The binder covered a largely helical surface of the HTH-type transcriptional regulator PksA from Rhodococcus, where a hydrophobic patch was bordered by polar residues and a short loop. All structures and outcomes described here were computed, not measured.

Target sequence: MDRRTAISDAILTIIAERGIEFASVREVAALAAVSIGTVQHYFPTKEAMLADAYTIVFDRIRARLNGIEYGDDLRRNVTMVIEELLPLDDRRAAEIRLHVAFAAKAATSPPLRSIETELLKSVHSDLAGALASMWPSGTASGRRAATARAVIAFADGLALHGVSTDGLLTPSEYTDTVSVMVNALLAA

Starting 92-residue minibinder, the first running best: GVHNLFFMGKAQVDALERLAKGGDPEEVAAELAKRKKGPALSLVAIAKQASKTKGEERERLLKAFDALAEKLSKKDPKYAEKAKEFRAEFLD

Folding the sequences together gives this model.
């Protein structure tokens, strides 16, 4: 394992176990078994650490979404996508907490906004393309694009509620809420 | 930047990787055409990857797209129309 990868893994571990505020250069260096100067070489700022962690987690989520075997049932496919983005277990909850922290910083940081913009454009475009493969011919491309944006916005909003509250939704309430939205978005 | 695609499924991603490594477009298309799940998704995956690619890899992707569209169309004519739609939307 090279030094950069060891540092990235340490950042992710600290964020998952303790939160972003505890991902200091000192703590990361100790966990990665490298000098403080080595950490600062790769990650001069906490923003750089956050961006690295977010990109790695984003790639992991991409891999899982690409691991799904999508079938012919449009509603089921969209439901599986949304549920992968909800805090339904500890791993997904930690990923969502990282996304929330990243988004909060991106609101006031142009370099982080640029990263989020590029990632979100890719997600929207590819989801709209996947919807094109599943919807009957003749569905307007504008409808598919808007639906893709709505699916992601809904998943992000529900996920934010899930990780920023204490027991607000039961598992069945997640299922019911997703079902209502999927049916509404895909009607007609 | 240039990123891996989202929402394309394992079979589709594996096919794109084979084409990137010089795999035979006809063989890849034939294998994708045998799948019961995601035939239109396979067309979309190839088209979207081709839109982001240049040179010999792009040519292999386009050949795989056309071969897949032809094989699917023999089973169900709707795929000829879908392939035209996807080509226009994602490739020009």
């Amino acid at each position: 394992m090279d030094r950069r990868t060891a540092i990235s893994d340490a950042i992710l571990t600290i964020i998952a176990e303790r939160g972003i505020e505890f991902a200091s250069v000192r703590e990361v260096a100790a966990l990665a078994a490298v000098s403080i100067g080595t950490v600062q070489h790769y990650f001069p700022t906490k923003e750089a650490m956050l961006a690295d962690a977010y990109t790695i987690v984003f790639d992991r989520i991409r891999a899982r979404l690409n691991g799904i075997e999508y079938g012919d049932d449009l509603r089921r496919n969209v439901t599986m996508v949304i549920e992968e983005l909800l805090p339904l277990d500890d791993r997904r909850a930690a990923e969502i907490r990282l996304h929330v922290a990243f988004a909060a910083k991106a609101a006031t940081s142009p370099p982080l906004r640029s990263i989020e913009t590029e990632l979100l454009k890719s997600v929207h475009s590819d989801l709209a393309g996947a919807l094109a493969s599943m919807w009957p011919s003749g569905t307007a491309s504008g409808r598919r694009a808007a639906t893709a944006r709505a699916v992601i916005a809904f998943a992000d909003g529900l996920a934010l509620h899930g990780v920023s509250t204490d027991g607000l939704l039961t598992p069945s309430e997640y299922t019911d809420t997703v079902s209502v939205m999927v049916n509404a978005l895909l009607a007609a | 930047g240039v990123h891996n695609l989202f929402f394309m499924g394992k079979a589709q991603v594996d096919a794109l990787e084979r084409l990137a490594k010089g795999g035979d477009p006809e063989e890849v298309a034939a294998e994708l055409a045998k799948r019961k799940k995601g035939p239109a998704l396979s067309l979309v995956a190839i088209a979207k990857q081709a839109s982001k690619t240049k040179g010999e890899e792009r040519e292999r992707l386009l050949k795989a797209f056309d071969a897949l569209a032809e094989k699917l169309s023999k089973k169900d004519p709707k795929y000829a129309e879908k392939a035209k739609e996807f080509r226009a939307e994602f490739l020009d």

## Candidate 1

The substitutions p.Phe6Tyr/p.Phe7Val altered the binder's N-terminal loop. Phe6 had rested against target Phe58, Arg62, Val123 and Asp126, and Phe7 against Leu65, Val81, Val123, Asp126 and Leu127. The pair was predicted to be severely damaging. No reliable pose emerged; an added hydroxyl and a smaller side chain may have suited this hydrophobic patch poorly.

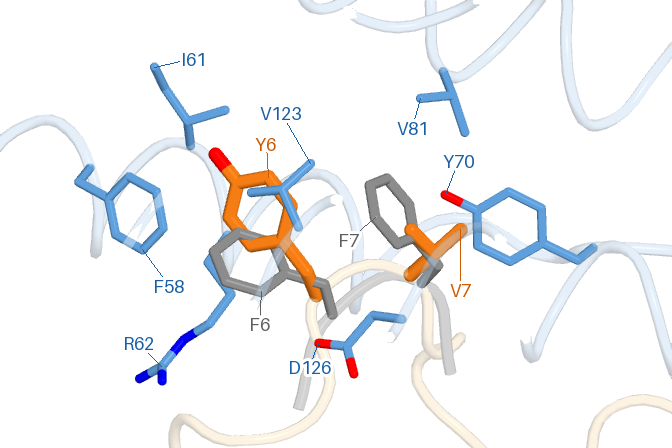
Substitutions p.Phe6Tyr/p.Phe7Val near target Phe58, Val81 and Val123, with old side chains gray, new ones orange and target residues blue. Throughout, dashed lines are the polar contacts of just the one model drawn; the text goes by what most predictions agree on, which may be fewer bonds.

## Candidate 2

With p.Phe6Ile/p.Phe7Val, both rings on that patch became branched aliphatic groups. Binding was predicted to diminish sharply, and the pose was uncertain. Hydrophobicity alone seemed insufficient, although the shared Val7 could explain both results.

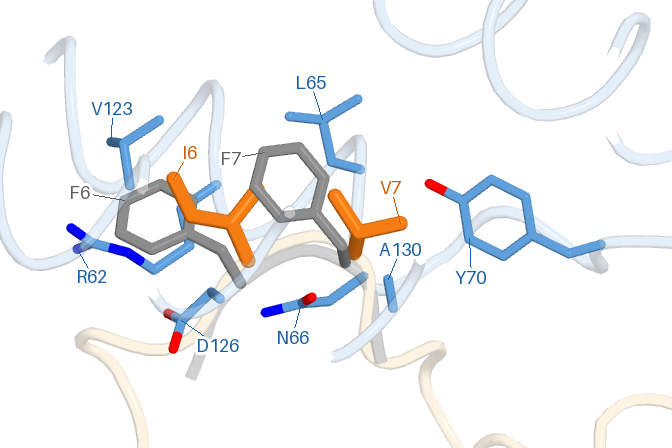
Substitutions p.Phe6Ile/p.Phe7Val near target Leu65, Val123 and Asp126.

## Candidate 3

In p.Leu41Ile/p.Glu89Phe, the binder's Leu41 had touched target Tyr70, Ala130 and Ser133, while Glu89 had formed a salt bridge with target Arg144. This proved highly damaging in the prediction. Without a dependable pose, altered packing and lost charge pairing both remained plausible causes.

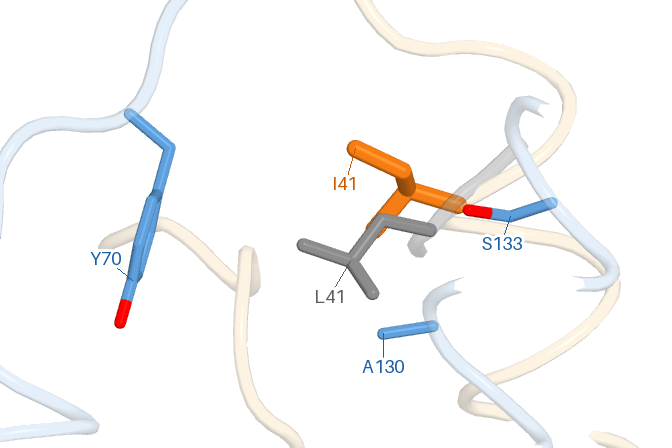
Substitution p.Leu41Ile beside target Tyr70, Ala130 and Ser133.

## Candidate 4

Before p.Leu5Met/p.Lys10Pro, binder Leu5 had contacted target Asp126 and Lys10 target Gly67, and both backbones had hydrogen-bonded to target Asn66. The combination was predicted to be advantageous and became the running best. Met5 kept leucine's contacts, while Pro10, lacking an amide hydrogen, retained only Gly67. The contacts did not explain the gain; proline may have stiffened the start of the first helix.

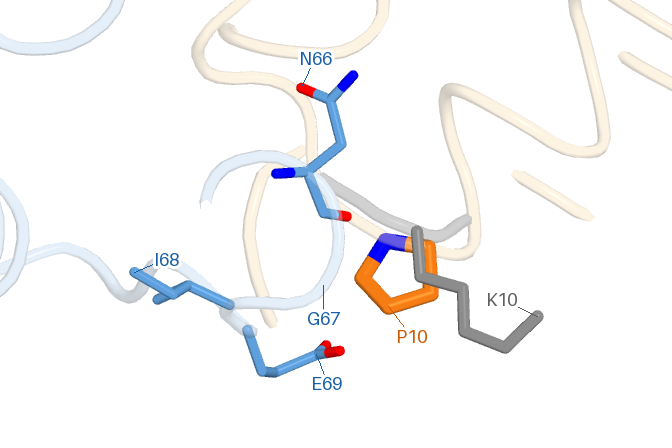
Substitution p.Lys10Pro beside target Asn66 and Gly67.

## Candidate 5

The pair p.Asn4Gln/p.Met5His replaced binder Asn4, which grazed target Arg62, Ser122 and Asp126, and Met5, which lay against Asp126. Predicted binding diminished greatly. Gln4 remained peripheral, and His5 kept the backbone bond to target Asn66 but left Asp126, perhaps because a polar ring fitted less well than a flexible nonpolar chain.

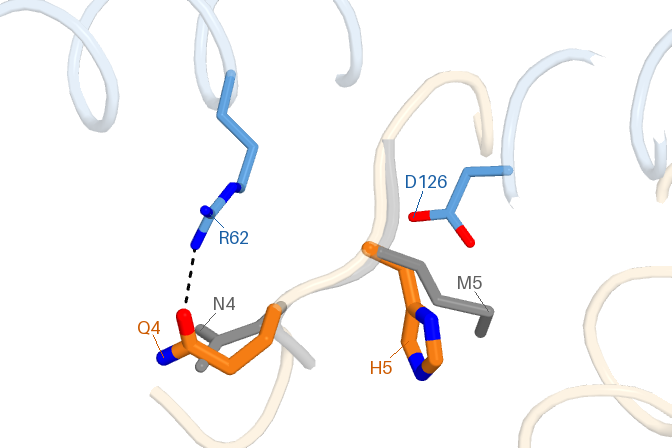
Substitutions p.Asn4Gln/p.Met5His near target Arg62 and Asp126.

## Candidate 6

In p.Met8Asn/p.Phe90Trp, binder Met8 had both leaned on and hydrogen-bonded to target Asn66, whereas Phe90 had only brushed target Gly129 and Ala132. The change was predicted to be damaging. Asn8 preserved only the backbone bond, and Trp90 settled on Gly129. New hydrogen bonds elsewhere apparently failed to offset packing lost at binder positions 8, 37 and 86.

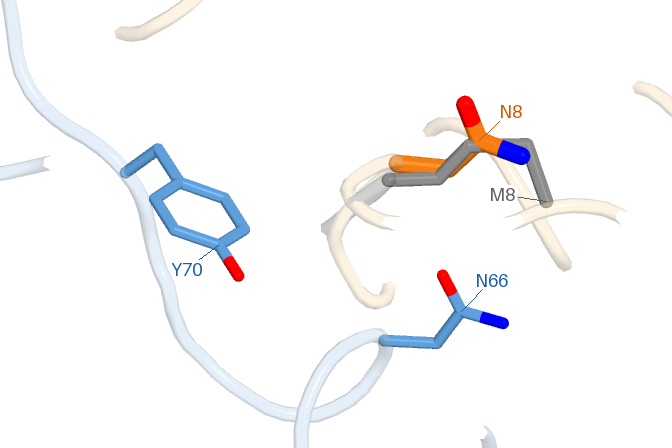
Substitution p.Met8Asn near target Asn66 and Tyr70.

## Candidate 7

The substitutions p.Lys37Glu/p.Glu81Leu affected binder Lys37, lying against target Glu69 and Gly71, and Glu81, against target Ser137. A steep fall in binding was predicted, with no credible pose. Glu37 may have been repelled by the target's acidic Glu69 and Asp72, though Leu81 could also have contributed.

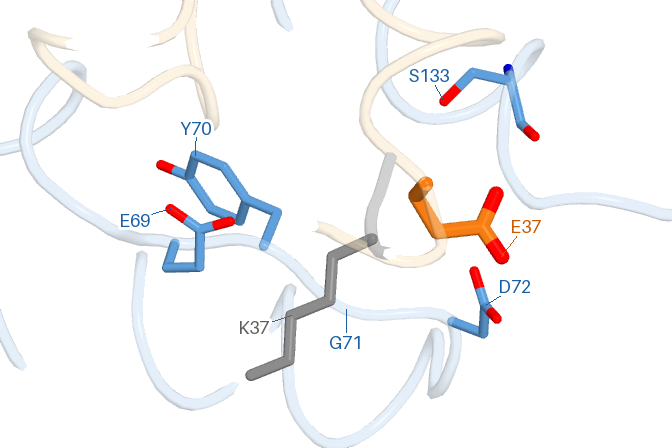
Substitution p.Lys37Glu, overlaid on the earlier pose, near target Glu69, Gly71 and Asp72.

## Candidate 8

With p.Met5Lys/p.Arg35Met, the binder exchanged the methionine on target Asp126 and the arginine paired with target Glu69. The predicted effect was strongly damaging. Lys5 no longer packed against Asp126, despite its complementary charge, Met35 found no lasting partner, and binder Lys37 left Glu69. Position 5 again seemed to prefer a nonpolar chain, but the missing salt bridge confounded this reading.

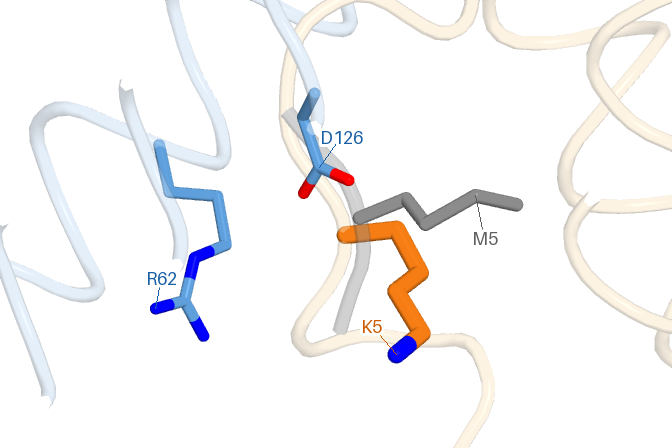
Substitution p.Met5Lys near target Arg62 and Asp126.

## Candidate 9

The pair p.Val44Asn/p.Lys48Tyr lay in the binder's third helix. Val44 had touched target Gly129 and Ser133; Lys48 had hydrogen-bonded to target Ser125 and formed a salt bridge with Asp126. These substitutions were predicted to boost binding and were carried into the running best.

Asn44 hydrogen-bonded to the target's Gly129 backbone, while Tyr48 bonded to Ser125 and Asp126 and covered Gly129, whose lack of a side chain probably left room for a ring. The binder's loop also shifted: Met5 took the former site of Phe6, Phe6 took that of Phe7, and Phe7 reached target Tyr70, Leu74, Val78 and Leu131. Binder Asn4 gained hydrogen bonds to target Asn66 and Asp126. The benefit may therefore have been partly indirect.

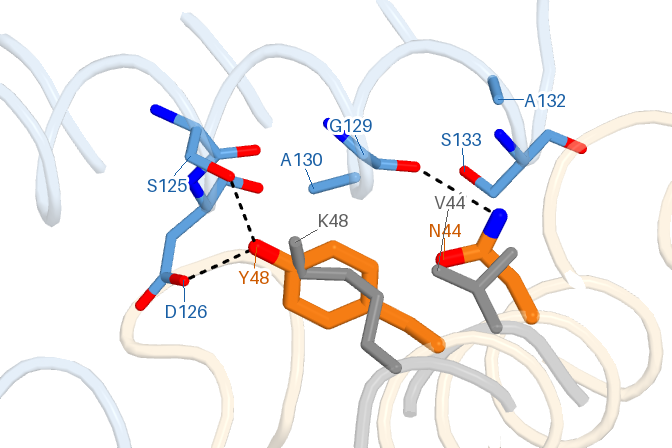
Substitutions p.Val44Asn/p.Lys48Tyr near target Ser125, Asp126, Gly129 and Ser133.

## Candidate 10

Next, p.Arg35Asn/p.Tyr48Phe removed the binder's charged partner for target Glu69 and the hydroxyl near target Ser125 and Asp126. The pair was predicted to be tolerated, with essentially no change, so the running best stood. Asn35 made no persistent contact, and Phe48 lost the hydrogen bonds but still covered Asp126 and Gly129. Ring packing thus appeared more important than either polar interaction.

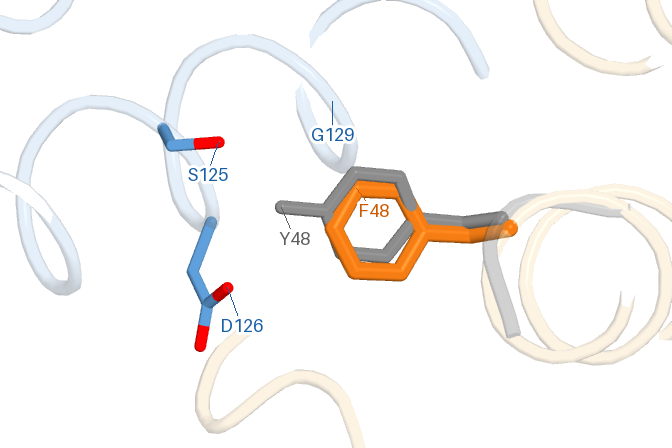
Substitution p.Tyr48Phe beside target Ser125, Asp126 and Gly129.

## Candidate 11

In p.Met8Asn/p.Lys82Arg, binder Met8 had bonded through its backbone to target Asn66, and Lys82 to the backbone of target Ser133. Binding was predicted to diminish markedly, and no pose was trustworthy. Asn8 had already accompanied a loss, but the bulkier arginine may have added to it.

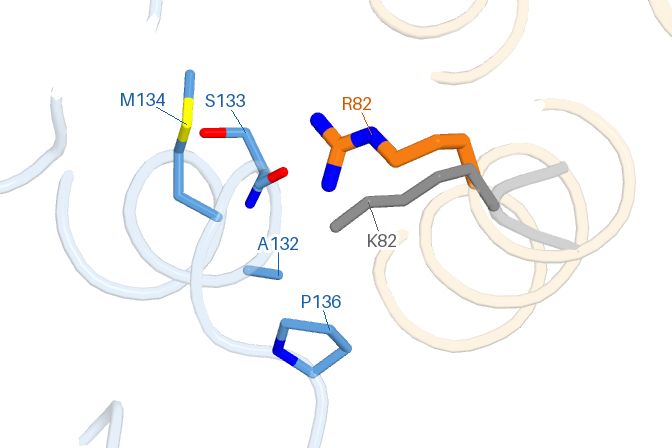
Substitution p.Lys82Arg, overlaid on the earlier pose, near target Ala132 and Ser133.

## Candidate 12

The substitutions p.Asn4Lys/p.Phe6Val replaced binder Asn4, bonded to target Asn66 and Asp126, and Phe6, now seated among target Leu65, Val81, Val123 and Leu127. They were predicted to be very damaging. The placement became uncertain, possibly because valine underfilled the pocket or lysine disturbed the loop's hydrogen bonds.

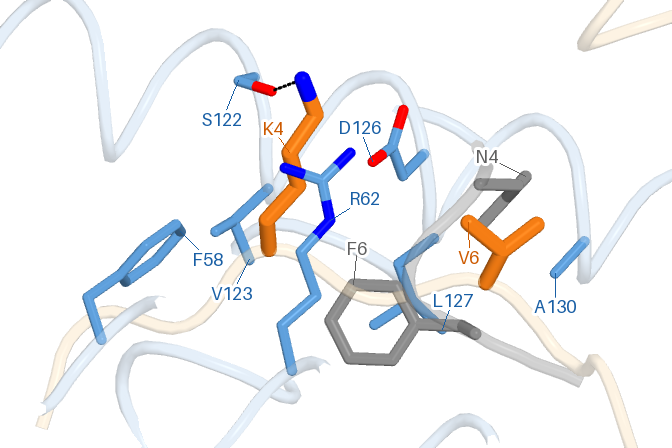
Substitutions p.Asn4Lys/p.Phe6Val near target Val123, Asp126 and Leu127.

## Candidate 13

Before p.Leu41Phe/p.Glu89Gln, binder Leu41 had nestled against target Tyr70 and Met134, and Glu89 had paired with target Arg144. The prediction was of greatly diminished binding. Phe41 added contact with target Ser133, and Gln89 held Arg144 by a hydrogen bond only. Binder Phe6 returned to its earlier site and Asn4 lost its bonds, suggesting that extra bulk or weaker charge pairing had undone the loop's shift.

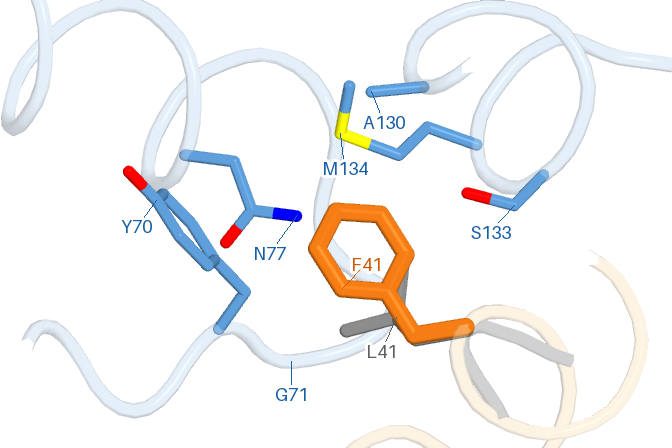
Substitution p.Leu41Phe near target Tyr70, Ser133 and Met134.

## Candidate 14

With p.Asn4Ala/p.Pro10Leu, the binder gave up the asparagine against target Asp126 and the proline on target Gly67. Severe damage to binding was predicted. No convincing pose remained, perhaps because the loop had lost a polar anchor at one end and rigidity at the other.

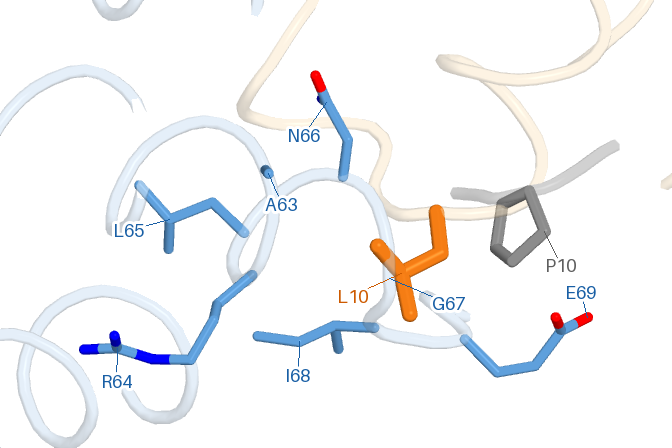
Substitution p.Pro10Leu, overlaid on the earlier pose, near target Asn66 and Gly67.

## Candidate 15

The pair p.Gly9Met/p.Phe86Trp enlarged binder Gly9, which skimmed target Asn66, Ile68 and Tyr70, and Phe86, which rested on target Ser133. This was predicted to diminish binding substantially. The pose was unresolved; crowding at either site, or loss of glycine's backbone freedom, could have been responsible.

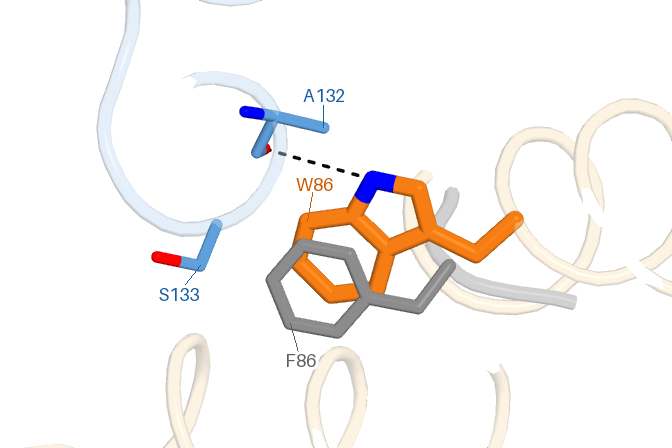
Substitution p.Phe86Trp beside target Ala132 and Ser133.

## The resulting design

Candidate 9 was the best overall. Carrying p.Leu5Met/p.Lys10Pro/p.Val44Asn/p.Lys48Tyr, it was predicted to bind far better than the starting design, with a confidently modelled interface.

Final sequence: GVHNMFFMGPAQVDALERLAKGGDPEEVAAELAKRKKGPALSLNAIAYQASKTKGEERERLLKAFDALAEKLSKKDPKYAEKAKEFRAEFLD

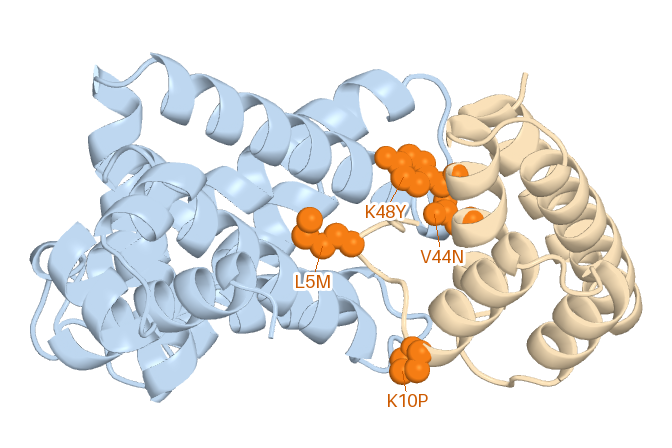
The final complex, with the target pale blue, the binder pale orange and the substituted side chains as orange spheres.

Because substitutions came in pairs, individual preferences remained inferences. The predictions favored a binder loop with Met5, Phe6 and Phe7 filling the target's hydrophobic patch, flanked by Asn4 and Met8 bonding through their backbones to target Asn66, and followed by Gly9 and Pro10. In the binder's helices they favored leucine at 41 against target Tyr70 and Met134, asparagine at 44 and an aromatic ring at 48 over target Gly129, and glutamate at 89 opposite target Arg144. The binder's Tyr48 hydroxyl and Arg35 salt bridge appeared dispensable. The predictions argued against smaller side chains at binder positions 6 and 7, polar ones at 5 and 8, an acid at 37, and added bulk at 9, 41, 82 or 86.